A tyrosine set on a strand, directly after two acidic residues, is the landmark of this site on a bacterial DUF1292 domain-containing protein.

Target sequence: MANENKKFVLCIENKDCDDLEIRKVYLVVPDLESEADGYLRIIDESGEDYLYPNSYFIPLQLSDEIKEVLSVSK

Starting antibody Fv: VH: QVQLVQSGAEVKKPGSSVKVSCKASGYDFDYHSISWVRQAPGQGLEYLGIIIPLLDDTNYNEKFKGRVTITADKSTSTAYMELSSLRSEDTAVYYCARFPSSSRNSEYSVAVWGQGTMVTVSS VL: DVVMTQSPLSLPVTLGQPASISCRSSQSVKKRNGRTRLYWFQQRPGQSPRRLIYEGSTRDSGVPDRFSGSGSGTDFTLKISRVEAEDVGVYYCMQKVGKLRTFGQGTKLEIK

The predicted pose of the binder on its target:
């Protein structure tokens, strides 16, 4: 499936950051260097990617059907 | 190296449409937003809108909502901006640009602008 | 809408002298988490703009250290410690608070 490698995370912490909403699902942008440093690159509410501590999120194990729905525009 | 290459100059009549392309290379196109900005002759920069290609998620400057459509073709790593119902006031250089939000030293933090596409609207 | 106001709009400077450009926003461009969503761009004559400063004060890669950004919430300054001939051009501030972005009017820097 075209979206098999896409990673989604659930936001559980935002430390009052305007660009993250708790209990919302976000797409992870692959960034192995930052992940090694304990950060996830997230497309946040600003519409652009930013680095957040990985502790703000729980990784999601999603079916391909759910991933497809999350990848469909608006 | 990160690069954005735009289509060539266009001359259009009032009431018509223009579609400008922006081909990206040197990074993973799907995951990074592309912004569109224009500059009328002798004027400042004006923001048109943004797309996140993977999500096909767009946001437009309200001034242009209804006339501007931004799309992305992930298979060719190309973003498009189409402006309809052209007026003489739409004569400008149109830029695509990538403005990463990262604060870390990484290739993901590189900002780049396309070379610009002159669109001239005249009768 | 967040309005960005630059001053001066025209800035003639003698080579080797400092230059200072102000940018004021109609609303704070600082997020609650401390991120400052203010950017400076340089556009040399006949060229595409290039980013100089992001997040209020961080220089982009390859930008000389004579460029510095400073400021708070609504009032920001771009400084050039010693102006060189290659610095001729128009400088823009831009806010990125939400998905809607806006630019200042631009400041034209010239060598007198």
């Amino acid at each position: 499936m075209a979206n098999e490698n896409k990673k989604f995370v659930l936001c559980i912490e935002n430390k009052d950051c305007d660009d993250l909403e708790i209990r919302k699902v976000y797409l992870v942008v692959p960034d192995l260097e930052s992940e090694a440093d304990g950060y996830l690159r997230i497309i946040d509410e600003s519409g652009e990617d930013y680095l957040y501590p990985n502790s703000y999120f729980i990784p999601l194990q999603l079916s391909d059907e759910i991933k497809e729905v999350l990848s469909v525009s608006k | 190296q990160v690069q954005l290459v735009q289509s060539g100059a266009e001359v259009k009549k009032p009431g018509s449409s223009v579609k400008v392309s922006c081909k990206a290379s040197g990074y993973d196109f799907d995951y990074h937003s592309i912004s569109w900005v224009r500059q009328a002759p002798g004027q400042g920069l004006e923001y048109l809108g943004i797309i996140i290609p993977l999500l096909d998620d767009t946001n437009y400057n309200e001034k242009f909502k209804g006339r501007v459509t931004i799309t992305a073709d992930k298979s060719t790593s190309t973003a498009y901006m189409e402006l309809s119902s052209l007026r003489s006031e739409d004569t400008a250089v149109y830029y695509c640009a990538r403005f990463p939000s990262s604060s870390r030293n990484s290739e993901y933090s590189v900002a780049v602008w396309g070379q610009g596409t002159m669109v001239t609207v005249s009768s | 809408d967040v309005v960005m106001t630059q001053s001066p709009l025209s800035l003639p400077v003698t080579l080797g002298q400092p230059a200072s450009i102000s940018c004021r926003s109609s609303q704070s461009v600082k997020k609650r988490n401390g991120r400052t969503r203010l950017y400076w761009f340089q556009q040399r004559p006949g060229q595409s703009p290039r980013r100089l400063i992001y997040e209020g004060s961080t220089r982009d890669s390859g930008v000389p250290d004579r460029f510095s950004g400073s400021g708070s919430g609504t009032d920001f300054t771009l400084k050039i410690s010693r102006v060189e001939a290659e610095d001729v051009g128009v400088y823009y501030c831009m806010q990125k608070v939400g998905k809607l972005r806006t630019f200042g009017q631009g400041t034209k820097l010239e060598i007198k």

Numbering runs sequentially along each chain, without an antibody scheme; binder residues are marked heavy or light. All structures and outcomes here come from computation, and none from measurement.

That tyrosine is target Tyr50. In the starting model, heavy CDR-H3 lies along its strand, CDR-H1 and CDR-H2 cover a hydrophobic patch around target Leu27, and basic light residues face target Asp18, Asp19, Asp44 and Glu48. Each candidate is compared with the parent sequence, the best design so far, which is replaced only when a candidate outranks it.

## Candidate 1

Heavy p.His32Thr leaves computed binding about level. The CDR-H1 histidine only grazes target Val29 and Asp49, and threonine holds no lasting contact. Nearby heavy aspartates gain salt bridges to target Lys6, perhaps offsetting losses that include heavy Tyr108's hydrogen bond to the target Pro30 backbone.

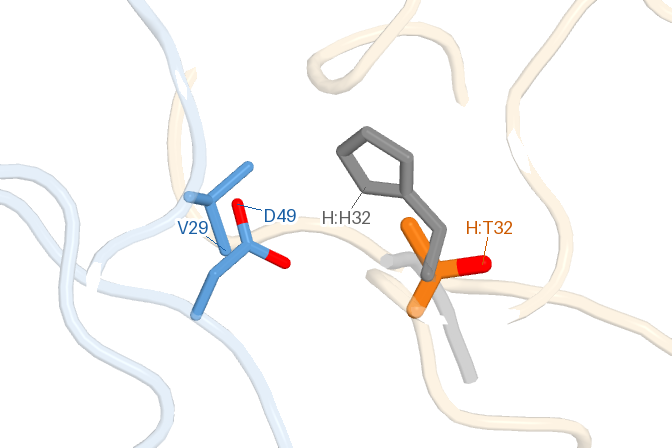
Heavy p.His32Thr, with the old side chain gray, the new one orange, and target Val29 and Asp49 blue. In every panel, a dashed line is a polar contact in that particular model; a bond that most other predictions lack is treated as absent in the text.

## Candidate 2

Heavy p.Asp56Ile / light p.Arg32Lys ranks alongside the parent sequence. Isoleucine rests against target Val72, Ser73 and Lys74, a stretch the aspartate hardly reaches. The light substitution exchanges a salt bridge to target Asp18 for contact with Asp16, but light Lys31 takes over that bridge, which may compensate.

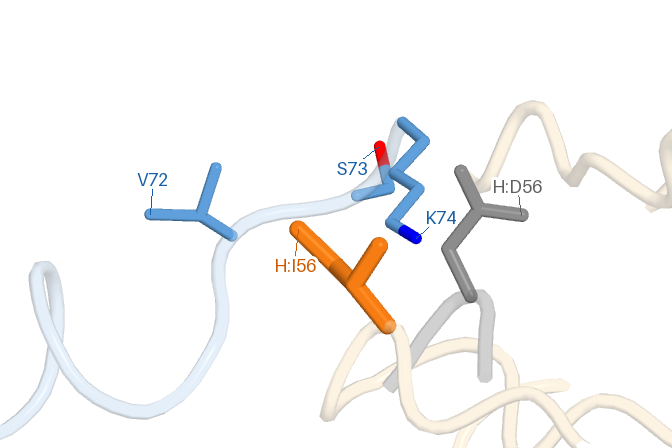
Heavy p.Asp56Ile beside target Val72, Ser73 and Lys74.

## Candidate 3

Heavy p.Asp56Ser makes no appreciable difference in silico. This CDR-H2 serine meets target Ser73 and forms a backbone hydrogen bond there. Extra contact with the target's tail seems to be worth little.

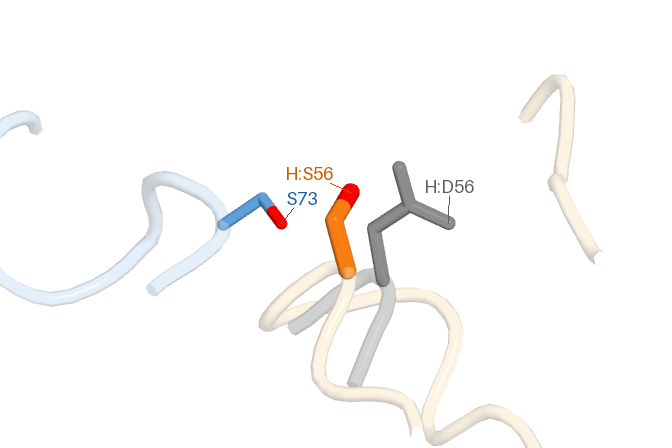
Heavy p.Asp56Ser with target Ser73.

## Candidate 4

With heavy p.Pro100Tyr, the ranking holds steady. Proline has no stable partner, and the larger tyrosine merely brushes target Glu48 and Asp49. Elsewhere CDR-H3 gains a hydrogen bond to target Glu48 while giving up contacts with Pro30, Asp31 and Leu51.

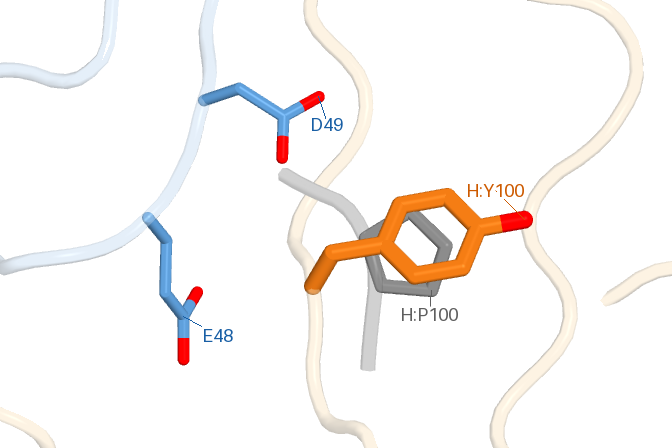
Heavy p.Pro100Tyr near target Glu48 and Asp49.

## Candidate 5

Heavy p.Ile52Glu is predicted to be neutral. Glutamate keeps the isoleucine's contact with target Ile43, possibly through its methylene groups, but loses Gly47. New salt bridges from heavy Asp28 and Asp30 to target Lys6 may help balance the change.

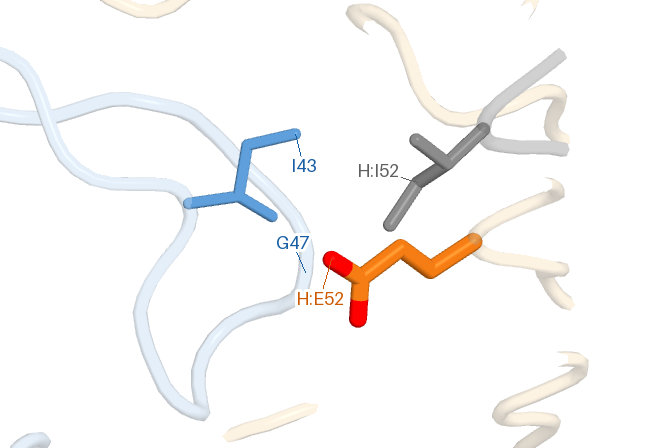
Heavy p.Ile52Glu with target Ile43 and Gly47.

## Candidate 6

Computed binding hardly moves with heavy p.Tyr108Arg. Both CDR-H3 residues hydrogen-bond to the target Pro30 backbone and lie against Asp31, although contact with Arg41 disappears. A long hydrogen-bond donor can apparently stand in for the ring.

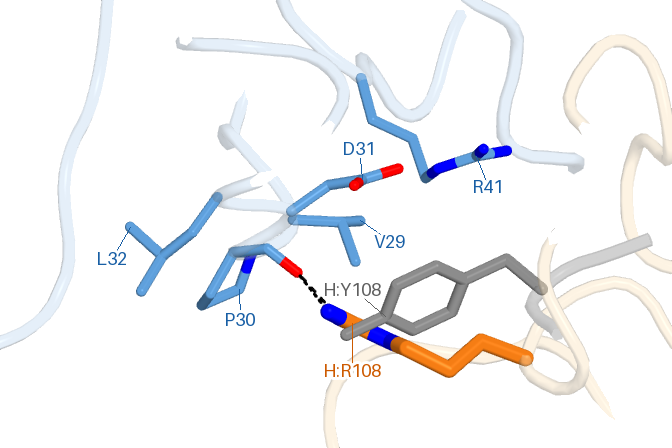
Heavy p.Tyr108Arg among target Pro30, Asp31 and Arg41.

## Candidate 7

Heavy p.Pro100Asp roughly ties with the parent sequence. It puts a negative charge close to target Asp49, where proline has no contact. New hydrogen bonds from other CDR-H3 residues to target Tyr50 and Glu33 may cancel the expected repulsion.

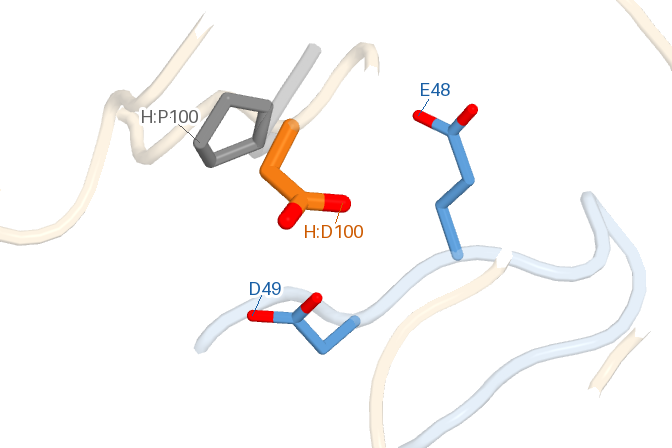
Heavy p.Pro100Asp near target Glu48 and Asp49.

## Candidate 8

Heavy p.Ser106Tyr brings neither a predicted gain nor a loss. Neither side chain engages the target consistently, so the added aromatic surface presumably goes unused.

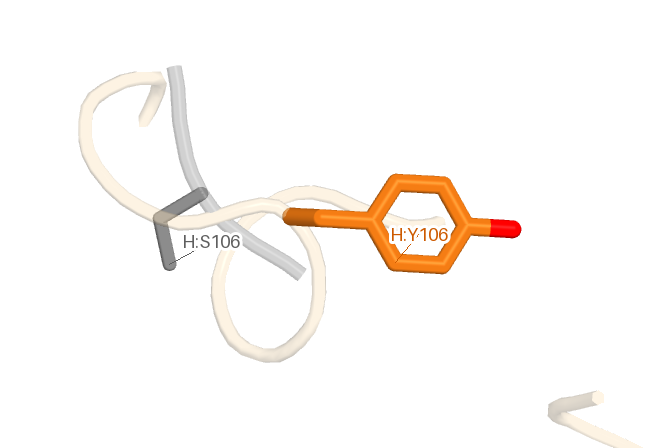
Heavy p.Ser106Tyr, with the old binder overlaid on the new pose and no target residue near enough to draw.

## Candidate 9

Heavy p.Tyr31Met underperforms in silico. The CDR-H1 tyrosine covers target Leu27, Val29 and Pro30, whereas the methionine variant cannot be placed reliably. A broad, rigid ring may suit this patch better than a flexible chain, but the new contacts are unknown.

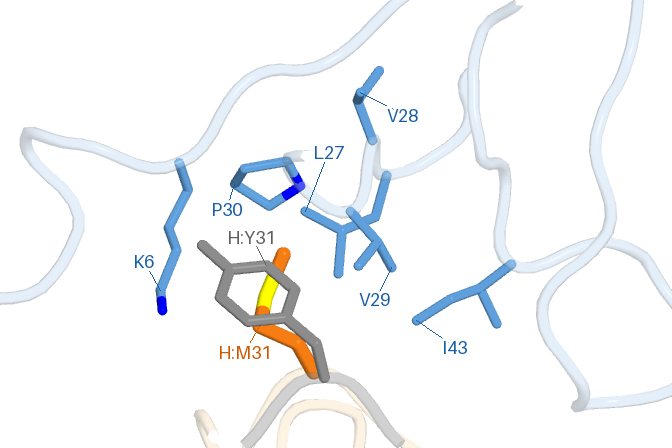
Heavy p.Tyr31Met with target Leu27, Val29 and Pro30.

## Candidate 10

Heavy p.Leu54Ile / light p.Gly98Lys gives a large predicted gain, and both substitutions enter the parent sequence. Isoleucine touches target Lys6 and Leu27, as leucine does. In CDR-L3, glycine only skims target Ser46, while lysine reaches the Asp18 backbone with a hydrogen bond. Heavy His32 and Ser33 also gain hydrogen bonds to target Asp49 and Glu48, respectively. A snugger hydrophobic fit or added positive charge near an acidic loop could be responsible; the pairing does not separate them.

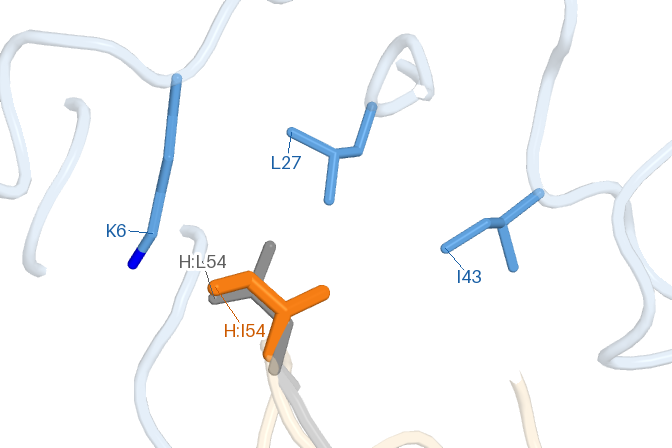
Heavy p.Leu54Ile beside target Lys6, Leu27 and Ile43.

## Candidate 11

With heavy p.Tyr108Phe / light p.Lys99Arg, computed binding goes down. Phenylalanine stays against target Asp31 and Arg41 but lacks the hydroxyl that bonds to Pro30. Arginine turns the lysine's contact with target Gly47 into a glancing one, and light Lys98 loses its hydrogen bond. Either substitution could be at fault, especially as earlier candidates shed the Pro30 bond without penalty.

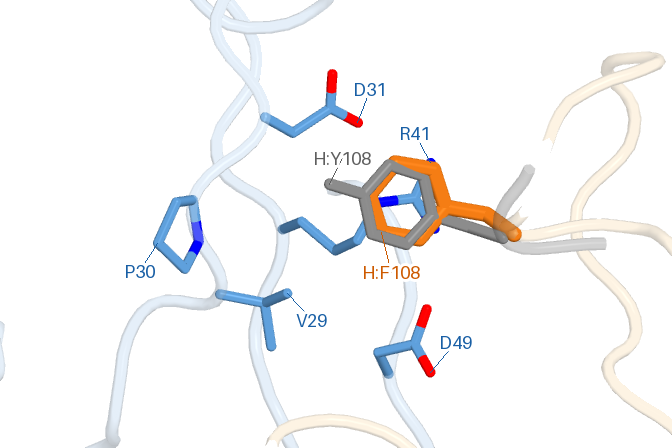
Heavy p.Tyr108Phe among target Pro30, Asp31 and Arg41.

## Candidate 12

Heavy p.Leu55Ile ranks worse. Leucine sits against target Leu27; isoleucine instead meets Ser71 and pairs its backbone with Ser73. Branching nearer the backbone may steer this CDR-H2 residue off the hydrophobic patch, for which the tail seems a poor replacement.

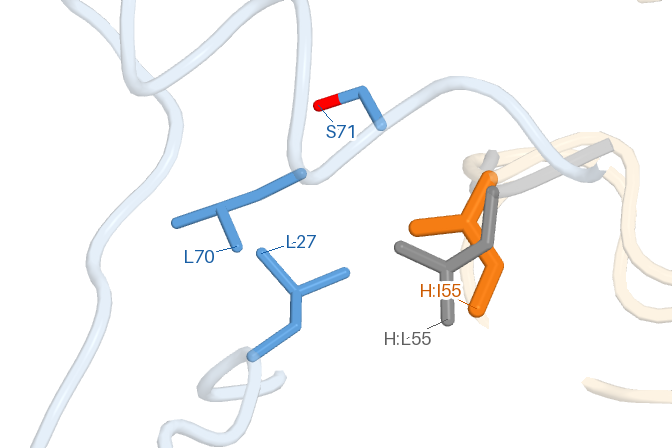
Heavy p.Leu55Ile with target Leu27, Leu70 and Ser71.

## Candidate 13

Heavy p.Phe99Tyr / p.Arg104Ser / p.Tyr108Phe produces a predicted loss. Heavy position 99 remains at the fringe of target Glu48. Serine is too short to keep the arginine's salt bridge to target Asp37 or its contacts with Tyr39 and Leu51, while phenylalanine gains Val29 but drops the Pro30 bond. Losing arginine is a plausible cause, though it is not tested alone.

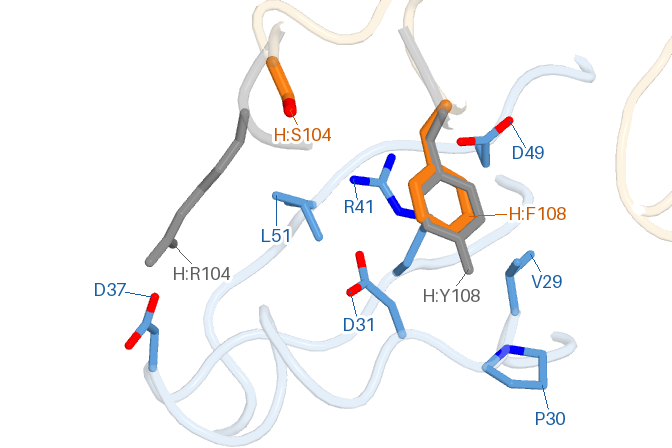
Heavy p.Arg104Ser / p.Tyr108Phe with target Pro30, Asp37, Arg41 and Leu51.

## Candidate 14

Light p.Asn33Phe outperforms the parent sequence in silico and is carried forward. Asparagine contacts only target Cys17. Phenylalanine extends to Tyr50, Tyr52, Pro53 and Tyr56, and CDR-L1 gains backbone hydrogen bonds with target Asp16 and Asp18. Burying a ring among aromatics and proline probably outweighs the contacts lost elsewhere, including light Lys98's hydrogen bond.

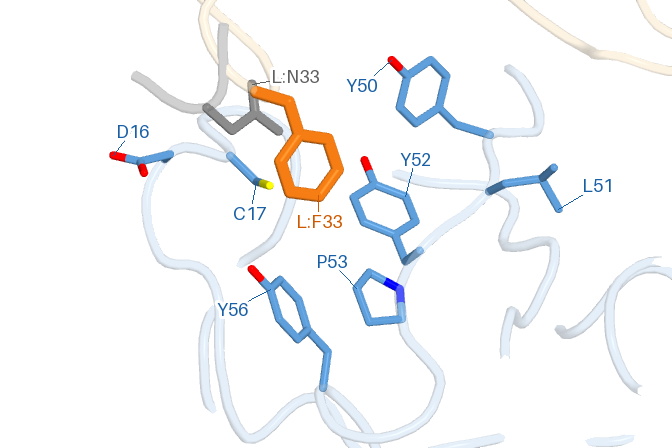
Light p.Asn33Phe among target Cys17, Tyr50, Tyr52, Pro53 and Tyr56.

## Candidate 15

Light p.Lys96Ala sends computed binding sharply down. The CDR-L3 lysine forms a salt bridge with target Glu48, whereas alanine just grazes Ser46. The binder shifts, and CDR-L1 loses its backbone bonds to target Asp16 and Asp18. In this parent sequence, the lysine appears to help hold the wider arrangement in place.

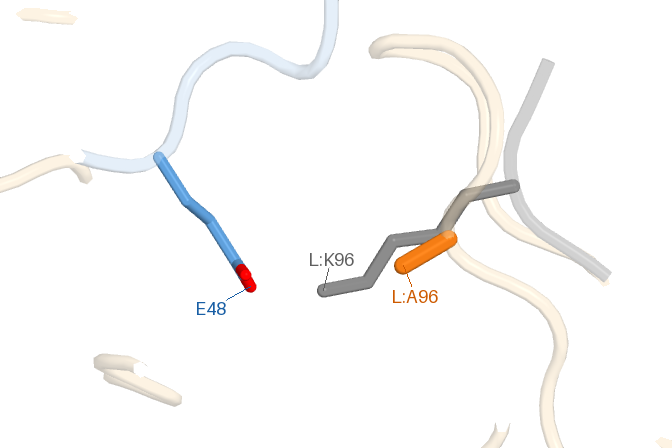
Light p.Lys96Ala with target Glu48.

## Candidate 16

Light p.Thr36Pro / p.Lys96Ala / p.Lys98Gly ranks better and becomes the parent sequence. Removing the lysines costs salt bridges to target Glu48 and Glu21, respectively, and their replacements make little or no contact. Neither threonine nor proline engages the target, but light Arg32 gains hydrogen bonds to target Ser46 and Tyr52, and light Arg35 to target Tyr50.

The alanine that is so costly alone is thus acceptable in this company. Proline may stiffen CDR-L1, or glycine may let CDR-L3 relax; the contacts do not settle which matters.

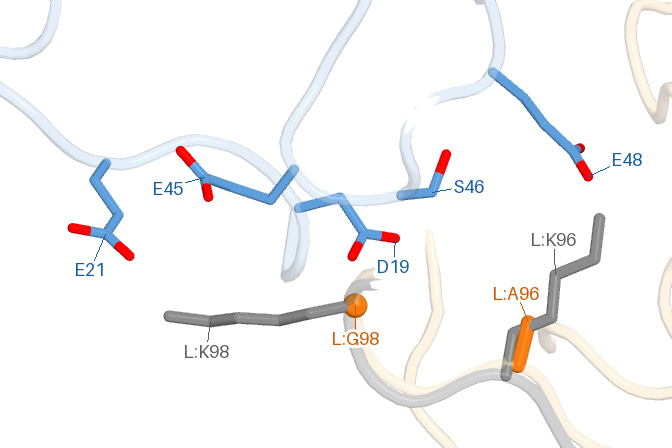
Light p.Lys96Ala / p.Lys98Gly near target Glu21, Ser46 and Glu48.

## Candidate 17

Heavy p.Asp56Asn / light p.Arg101Ser leaves the ranking essentially unchanged. Asparagine gives up a salt bridge to target Lys74, and serine loses the arginine's bridge to Glu48 and hydrogen bond to the Ser46 backbone. These links may earn little more than it costs to strip water from their charges.

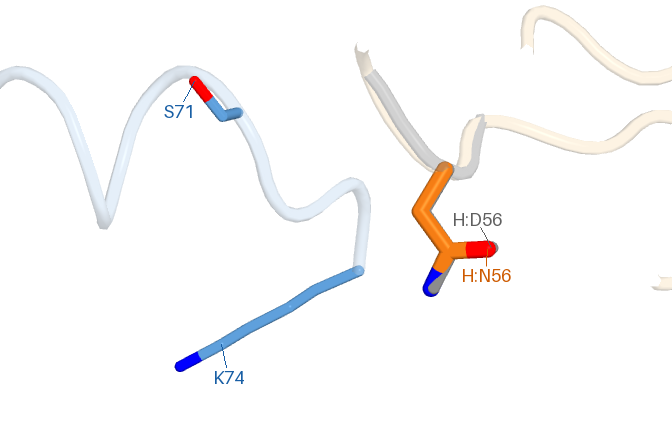
Heavy p.Asp56Asn near target Ser71 and Lys74.

## Candidate 18

Heavy p.Arg104Glu / light p.Phe33Asp causes a large predicted loss. Glutamate retains target Leu51 but loses Ser34 and the Asp37 salt bridge. Aspartate scarcely reaches the aromatic cluster that phenylalanine covers, and neighbouring light arginines lose hydrogen bonds to target Tyr50 and Tyr52. Both substitutions bring negative charge toward an acidic target, so both may contribute.

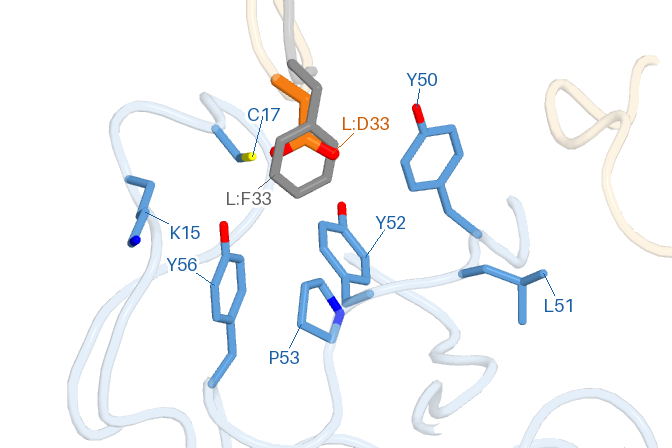
Light p.Phe33Asp with target Cys17, Tyr50, Tyr52, Pro53 and Tyr56.

## The resulting design

Candidate 16 is the overall best, ranking far better than the start with a confidently predicted interface. It carries heavy p.Leu54Ile and light p.Asn33Phe / p.Thr36Pro / p.Lys96Ala, with light position 98 back at glycine.

Final sequence: VH: QVQLVQSGAEVKKPGSSVKVSCKASGYDFDYHSISWVRQAPGQGLEYLGIIIPILDDTNYNEKFKGRVTITADKSTSTAYMELSSLRSEDTAVYYCARFPSSSRNSEYSVAVWGQGTMVTVSS VL: DVVMTQSPLSLPVTLGQPASISCRSSQSVKKRFGRPRLYWFQQRPGQSPRRLIYEGSTRDSGVPDRFSGSGSGTDFTLKISRVEAEDVGVYYCMQAVGKLRTFGQGTKLEIK

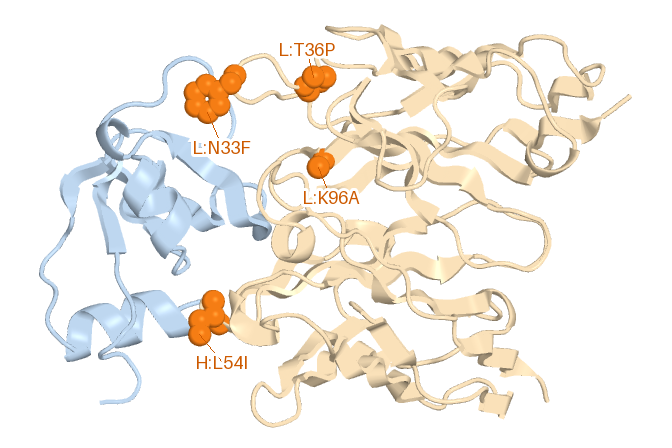
The final complex, with the target pale blue, the binder pale orange and side chains that differ from the start as orange spheres.

The predictions favor a binder that covers two hydrophobic patches. The cluster around target Tyr50 suits an aromatic ring at light position 33. The patch around target Leu27 suits heavy Tyr31 and Leu55, accompanied by heavy Ile54, whose individual contribution is unresolved. Around these, the models place arginines against target acids: heavy Arg104 at Asp37, and light Arg32 at Asp19 and Asp44. Heavy position 108 accepts tyrosine or arginine, while the substitutions tried at heavy 32, 52, 56, 100 and 106 change little.

The predictions argue against methionine at heavy 31, isoleucine at heavy 55, and acids placed together at heavy 104 and light 33. They also favor keeping light Lys96 unless its replacement by alanine comes with light Pro36 and Gly98.